Substitutions in a minibinder against a HicB-like antitoxin

The target was the HicB-like antitoxin of toxin-antitoxin system domain-containing protein from Bacteria candidate phyla.

Target sequence: METVEKKLHSFTAVFEPAKEGGYVVYVPALPGCATQGNTFEEAQANAKDAIEGYLQTMKDLNEEIAFESEATIISRIPAGV

Starting sequence of the 74-residue binder: PLSREELLEVFKKKHPEYANSKEASDFFRKSFDAMKSGTFDEYRREAVEKDNSKAAQKMRYKAILLLRRLLREQ

Here is the predicted structure of the unmutated complex.
């Protein structure tokens, strides 16, 4: 019996607090991939599902998947205005 | 370079399931405008907050992926 193992890839997800509670999530490496959840845990689960749906749509459309660089750094930079 | 309405016609031909969808056409147009004005992140947030169903997500992914491809090729 032949099985096809899906490769797991990690993507950075950014969680923004929603004004009515919970989070809206976006994925910088996948422009337009976004979702929301009423709790952090729900938003995490929905983000996984949204990423998988986005990647599947890219595959269905024969788009080349641009994976997130393994050297990506996320930092908060204090700045004055 | 193609106008927003010419790009929308390419989208409708590529994805005929959305050719008569006002929601999809509106999303495509607004995404184009938001990308040109640098406000796409805000518009994306608004679209998700309005409708986070899987059907809406699928429509949005197809519209965004095609729009980005077409703008990149210009």

All structures were predicted, and all changes in binding were computed from those structures rather than measured.

(1) The first mutant carried I64V+R68Y in helix 4 of the binder, where I64 had rested against target G32 and R68 against target P31. For this binder, the pair was predicted to be binding-neutral. The valine reached both target residues and the tyrosine stayed on P31, which suggested that this target loop could accept other side chains against it. The starting design remained the parent sequence, the best so far and the basis for the next mutant.

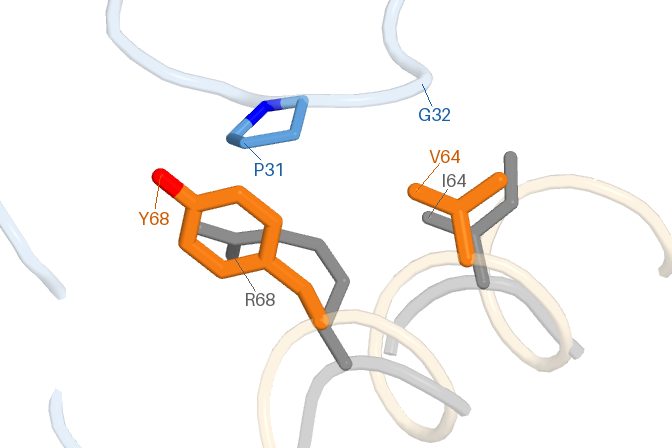
I64V+R68Y beside target P31 and G32, with old side chains in gray, new ones in orange and target residues in blue. Only one of the repeated predictions is pictured each time, with dashes for its possible hydrogen bonds; the text goes by what most predictions agree on, which may be fewer bonds.

(2) H15N replaced a binder loop histidine that lay against target L61. With H15N included, the binder was expected to track the parent sequence closely. The asparagine made no stable contact with the target, so the histidine had probably contributed little. The substitution was not kept.

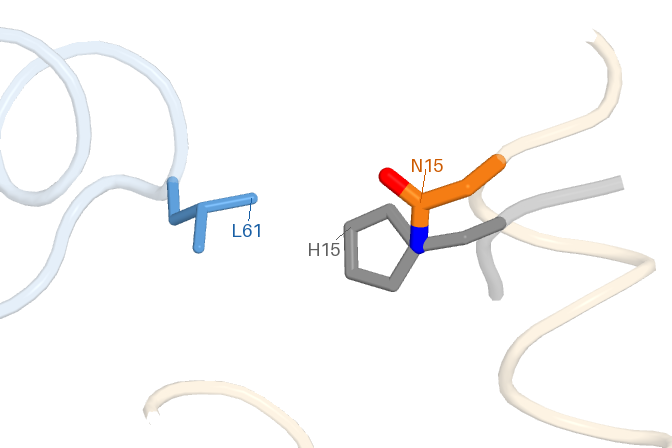
H15N shown with target L61.

(3) Y61L altered binder helix 4, where the tyrosine had packed against target G53, Y54 and T57 and hydrogen-bonded to the backbone of target A50. Placed in the parent sequence, it shifted predicted binding unfavorably and was set aside. The complex could not be modelled with confidence, leaving the new contacts unknown. Leucine may have been a poor replacement for a flat ring over G53, where the lack of a side chain exposes the target's helical backbone.

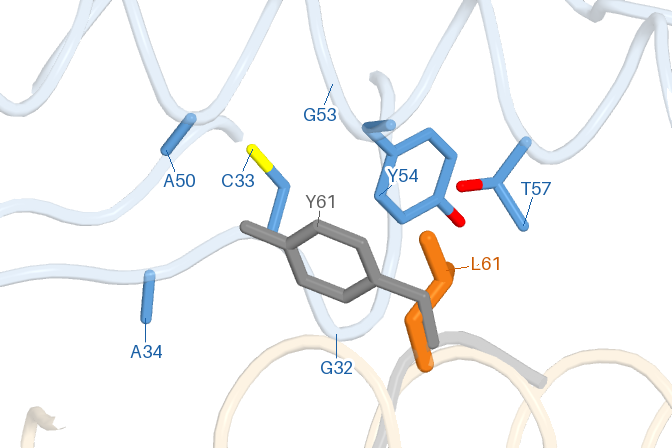
Y61L with target A50, G53, Y54 and T57.

(4) Y61M exchanged the same tyrosine, and its contacts along the target helix, for a flexible methionine. The substitution hindered binding in the model and was dropped. Again no reliable bound arrangement emerged. Taken with the leucine mutant, this hinted that hydrophobic character alone was insufficient at binder position 61.

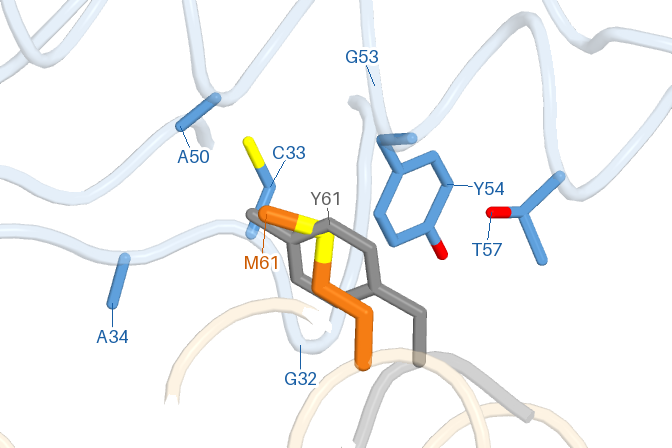
Y61M near the target helix bearing A50, G53, Y54 and T57.

(5) E49H changed a glutamate in binder helix 3 that leaned on V24 in a target strand. A binder carrying it was predicted to perform much like the parent sequence, which was retained. The histidine only grazed target E20 and Q36, and binder R45 also lost its contact with V24. Packing on that valine therefore seemed a minor part of the interface.

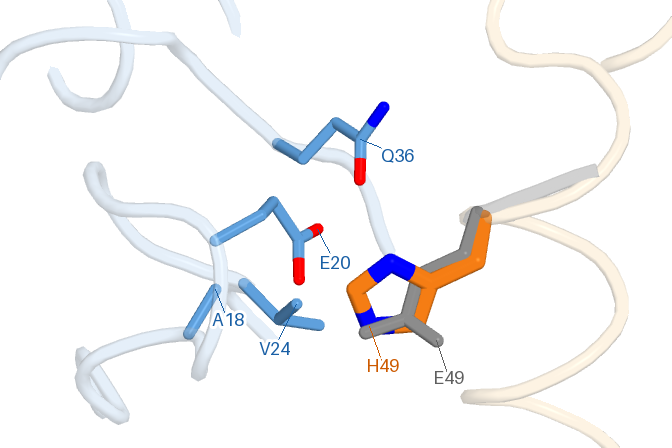
E49H among target A18, E20, V24 and Q36.

(6) Y61F removed the hydroxyl from the binder tyrosine that had bonded to the backbone of target A50 while lying across G53, Y54 and T57. Introduced into the parent sequence, it moved computed binding in a favorable direction and was carried forward. The phenylalanine kept the ring contacts and also packed against target C33 and A50, while binder Q57 gained a contact with A50. The site apparently preferred a nonpolar ring, perhaps because the hydrogen bond had not repaid the cost of stripping water from the hydroxyl.

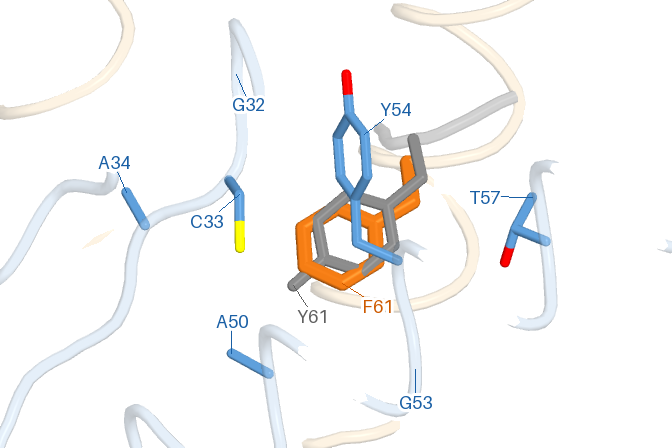
Y61F with target C33, A50, G53, Y54 and T57.

(7) R68I replaced the arginine in binder helix 4 that sat against target P31. For this binder, the substitution was predicted to hinder binding, and it was not adopted. The isoleucine still met P31, but the salt bridge from binder R72 to target E63 disappeared. A side chain branched close to the backbone may have fitted this turn of the helix poorly and disturbed R72 one turn along.

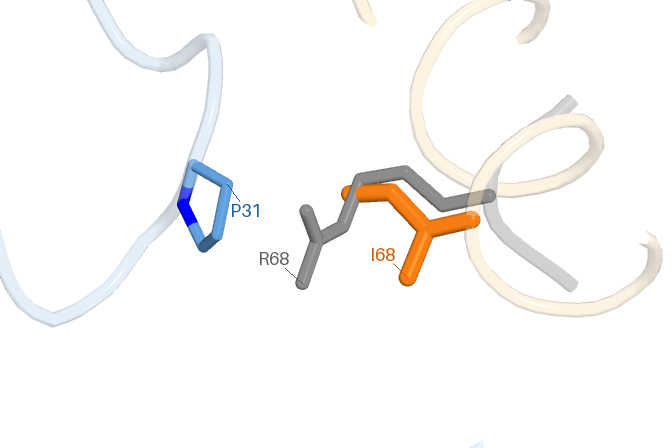
R68I next to target P31.

(8) K54A+R69V removed two positive charges from binder helix 4. K54 had formed a salt bridge with target D49, while R69 had packed and paired with target E63 and hydrogen-bonded to the backbone of target L61. With both included, the binder was expected to underperform the parent sequence, so neither was kept. The alanine had no steady contact, the valine only packed against E63, and binder F61 and L65 lost contact with target T57 and L61, respectively. Lost charge pairing was a plausible cause, although this mutant could not apportion the effect.

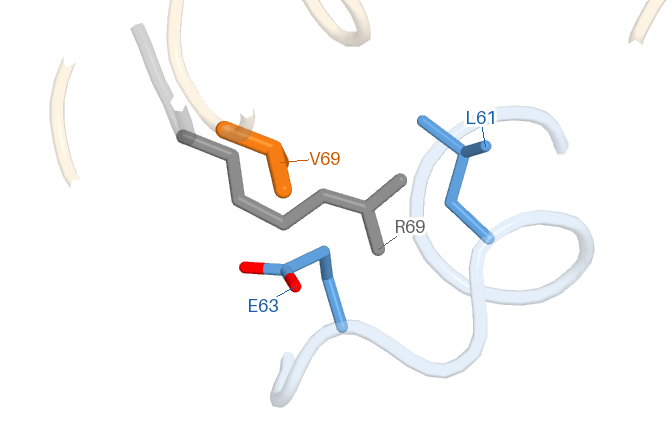
The R69V substitution of this pair, with target L61 and E63.

(9) K62V+L66T also lay in binder helix 4, where K62 had only brushed target T57 and L66 had made no lasting target contact. Added to the parent sequence, the pair shifted modelled binding favorably, and both were carried forward. The valine lightly touched target T57 and L61, and the threonine just reached the same leucine. Such marginal contacts did not explain the gain, and neither substitution could be credited separately.

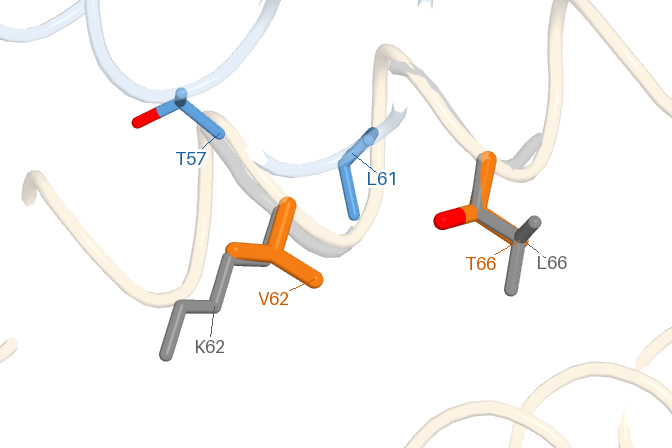
K62V+L66T alongside target T57 and L61.

(10) R44N shortened a residue in binder helix 3 that had lain against target Y26 and A34. It was predicted to help binding greatly and became part of the parent sequence. The asparagine gave up that packing and hydrogen-bonded to the backbone of target G32, while binder V48 lost contact with target Q36. A short, neutral amide probably suited the target loop because it could satisfy a backbone group without confining a long, charged side chain.

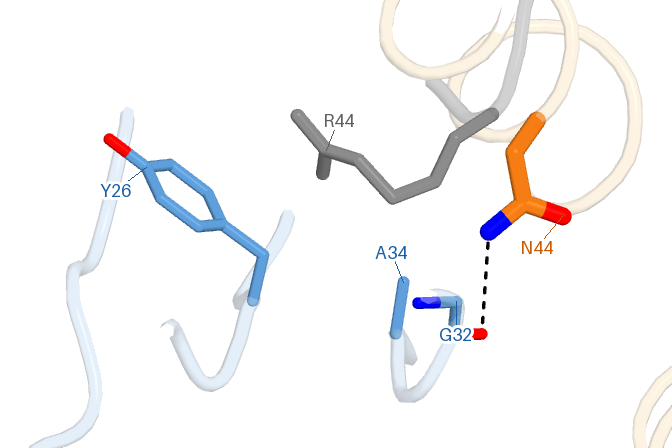
R44N with target Y26, G32 and A34.

(11) R68P put proline in place of the binder arginine that contacted target P31. With this substitution, the binder was expected to fall short of the parent sequence, and the arginine was retained. The proline made no steady target contact, binder F40 came away from target G32, and binder R72 lost its salt bridge to target E63. Proline lacks the backbone hydrogen needed for helical bonding, so distortion of helix 4 was a likely cause.

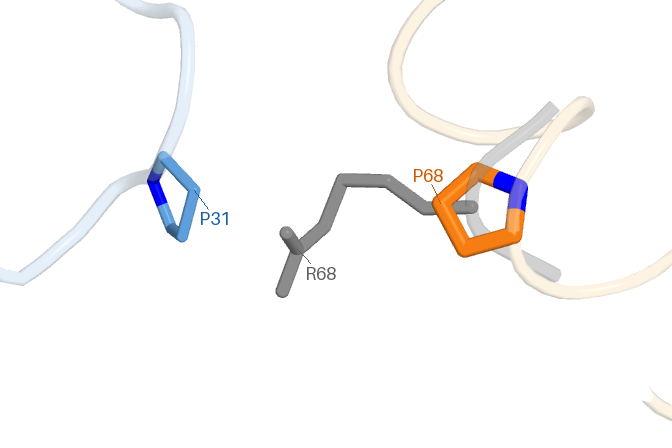
R68P shown with target P31.

(12) L65Y+R72V changed two residues of binder helix 4. L65 had nestled among target Y54, T57, M58 and L61, and R72 had paired with target E63. In the parent sequence, the combination shifted predicted binding very unfavorably and was discarded. The tyrosine kept M58 and L61 and touched and hydrogen-bonded to E63, but left Y54 and T57, while the valine had no stable partner. Binder F40 also lost its packing and binder R69 its backbone hydrogen bond. An oversized ring, the missing salt bridge or both could have been responsible.

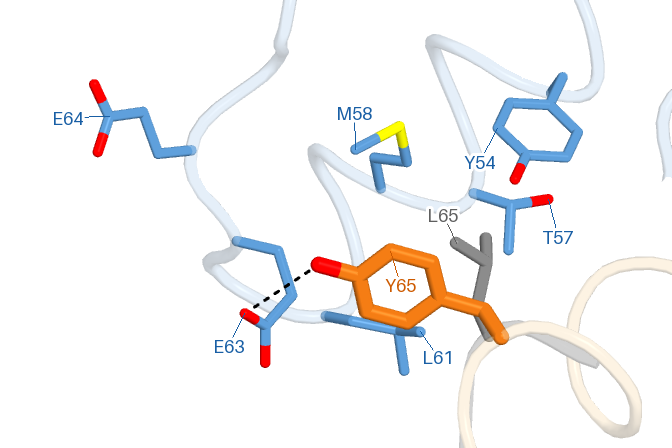
The L65Y substitution among target Y54, T57, M58, L61 and E63.

(13) V48R+R68L replaced a valine in binder helix 3 that covered target A34 and T35, along with the arginine on target P31. The pair hindered computed binding and was not kept. Both new residues preserved those contacts, and R48 added a hydrogen bond to target Q36. However, binder R45 switched its salt bridge from target E16 to E20, binder E49 left target V24 and approached the like-charged E20, and binder N52 lost its hydrogen bond to target T35. This rearrangement may have outweighed the added bond.

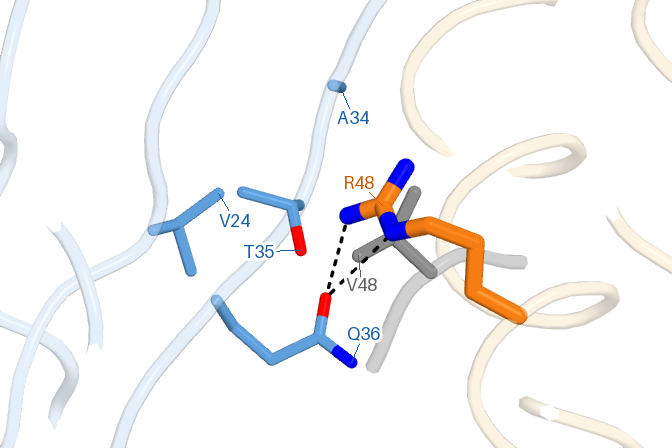
The V48R substitution with target V24, A34, T35 and Q36.

(14) R69V, now made alone, removed the binder arginine that engaged target E63 and the backbone of target L61. The resulting binder was predicted to stay close to the parent sequence, which was left unchanged. The valine packed against E63 without either polar interaction, and binder L65 lost contact with target L61. This tolerance pointed to K54A as the likelier liability in mutant 8, although the parent sequence had changed in between.

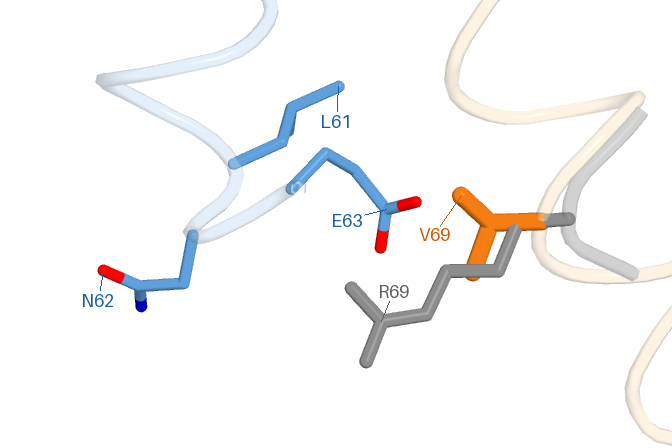
R69V near target L61, N62 and E63.

(15) E49L+R68L placed leucines at the binder positions that contacted target V24 and P31, respectively. Together they left modelled binding about where it had been and were not carried forward. L49 stayed on V24, L68 only skimmed P31, and binder V48 regained target Q36. Neither original charge appeared essential. Because R68L was tolerated here, V48R was the more probable source of the loss in mutant 13.

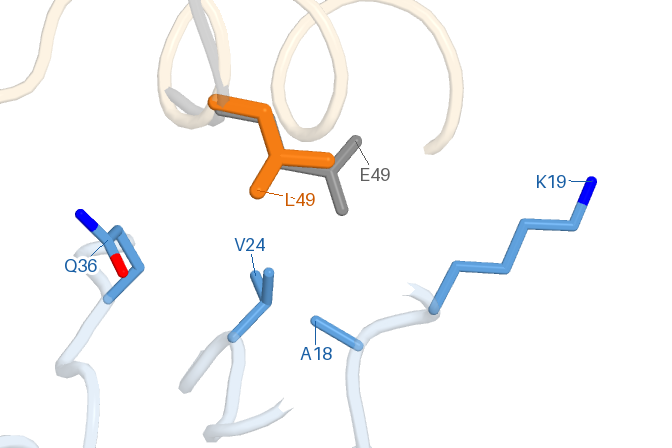
The E49L substitution with target A18, K19, V24 and Q36.

(16) E49K+L65I reversed the charge of the binder residue on target V24 and reshaped the leucine lying among target Y54, T57, M58 and L61. For this binder, the pair was binding-neutral in the model, and the parent sequence stood. The lysine still met V24, and the isoleucine kept the leucine's partners while reaching target E63. Binder H15 and V48 gained contacts with target L61 and Q36, respectively. Position 49 seemed indifferent to charge, and position 65 seemed to accept an aliphatic side chain of the same size.

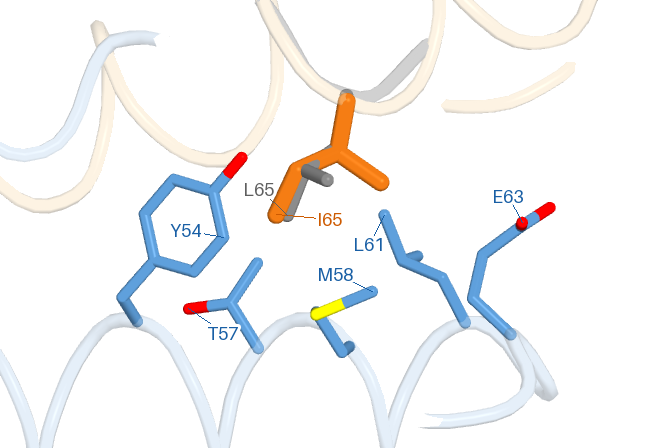
The L65I substitution beside target Y54, T57, M58, L61 and E63.

(17) F61V removed the binder ring that spanned target C33, A50, G53, Y54 and T57. Placed in the parent sequence, it shifted predicted binding unfavorably and was rejected. The valine reached only Y54 and T57, and binder Q57 traded its packing on A50 for a hydrogen bond to target T35. Valine was probably too small to cover the surface between the target's loop and helix.

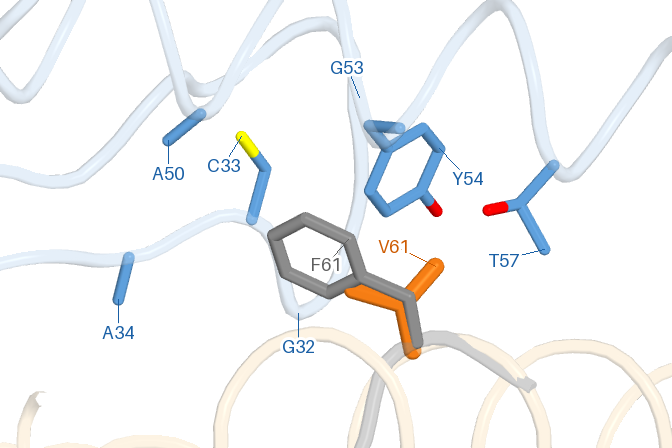
F61V with target C33, A50, G53, Y54 and T57.

The best design overall was mutant 10, which carried R44N+Y61F+K62V+L66T relative to the start. Its interface was modelled with confidence, and it was predicted to bind far better than the starting design.

Final sequence: PLSREELLEVFKKKHPEYANSKEASDFFRKSFDAMKSGTFDEYNREAVEKDNSKAAQKMRFVAILTLRRLLREQ

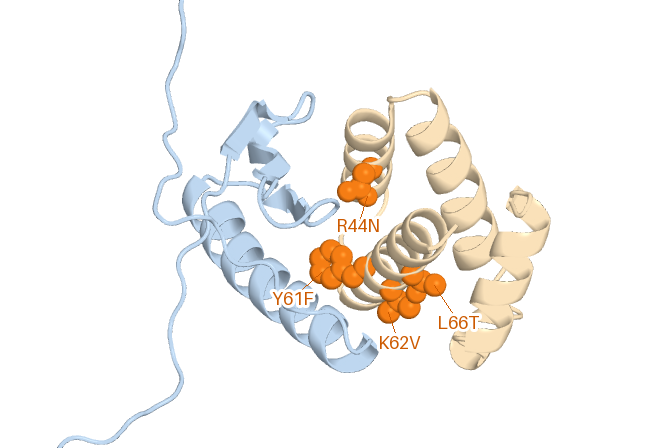
The whole final complex, with the target in pale blue, the binder in pale orange and the side chains that differ from the start as orange spheres.

Taken together, the predictions favored a nonpolar center on binder helix 4. Position 61 did best with phenylalanine lying over target G53 and its neighbors, ahead of tyrosine, whereas leucine, methionine and valine were all unfavorable. Position 65 suited leucine or isoleucine against target Y54, T57, M58 and L61. On binder helix 3, the model strongly preferred asparagine to arginine at position 44, where it bonded to the backbone of target G32, and appeared to prefer a compact valine at position 48 over target A34 and T35. Binder V62 and T66 were favored as a pair, for reasons the contacts left unclear.

Around this center, the predictions supported keeping binder K54 opposite target D49 and binder R72 opposite target E63, although neither was changed alone. Binder positions 15, 49 and 69 were more permissive. The changes to avoid were loss of the ring at position 61, isoleucine or proline at position 68 and, on the evidence of paired substitutions, bulky residues at positions 48 and 65, where a new hydrogen bond did not prevent a fall in predicted binding.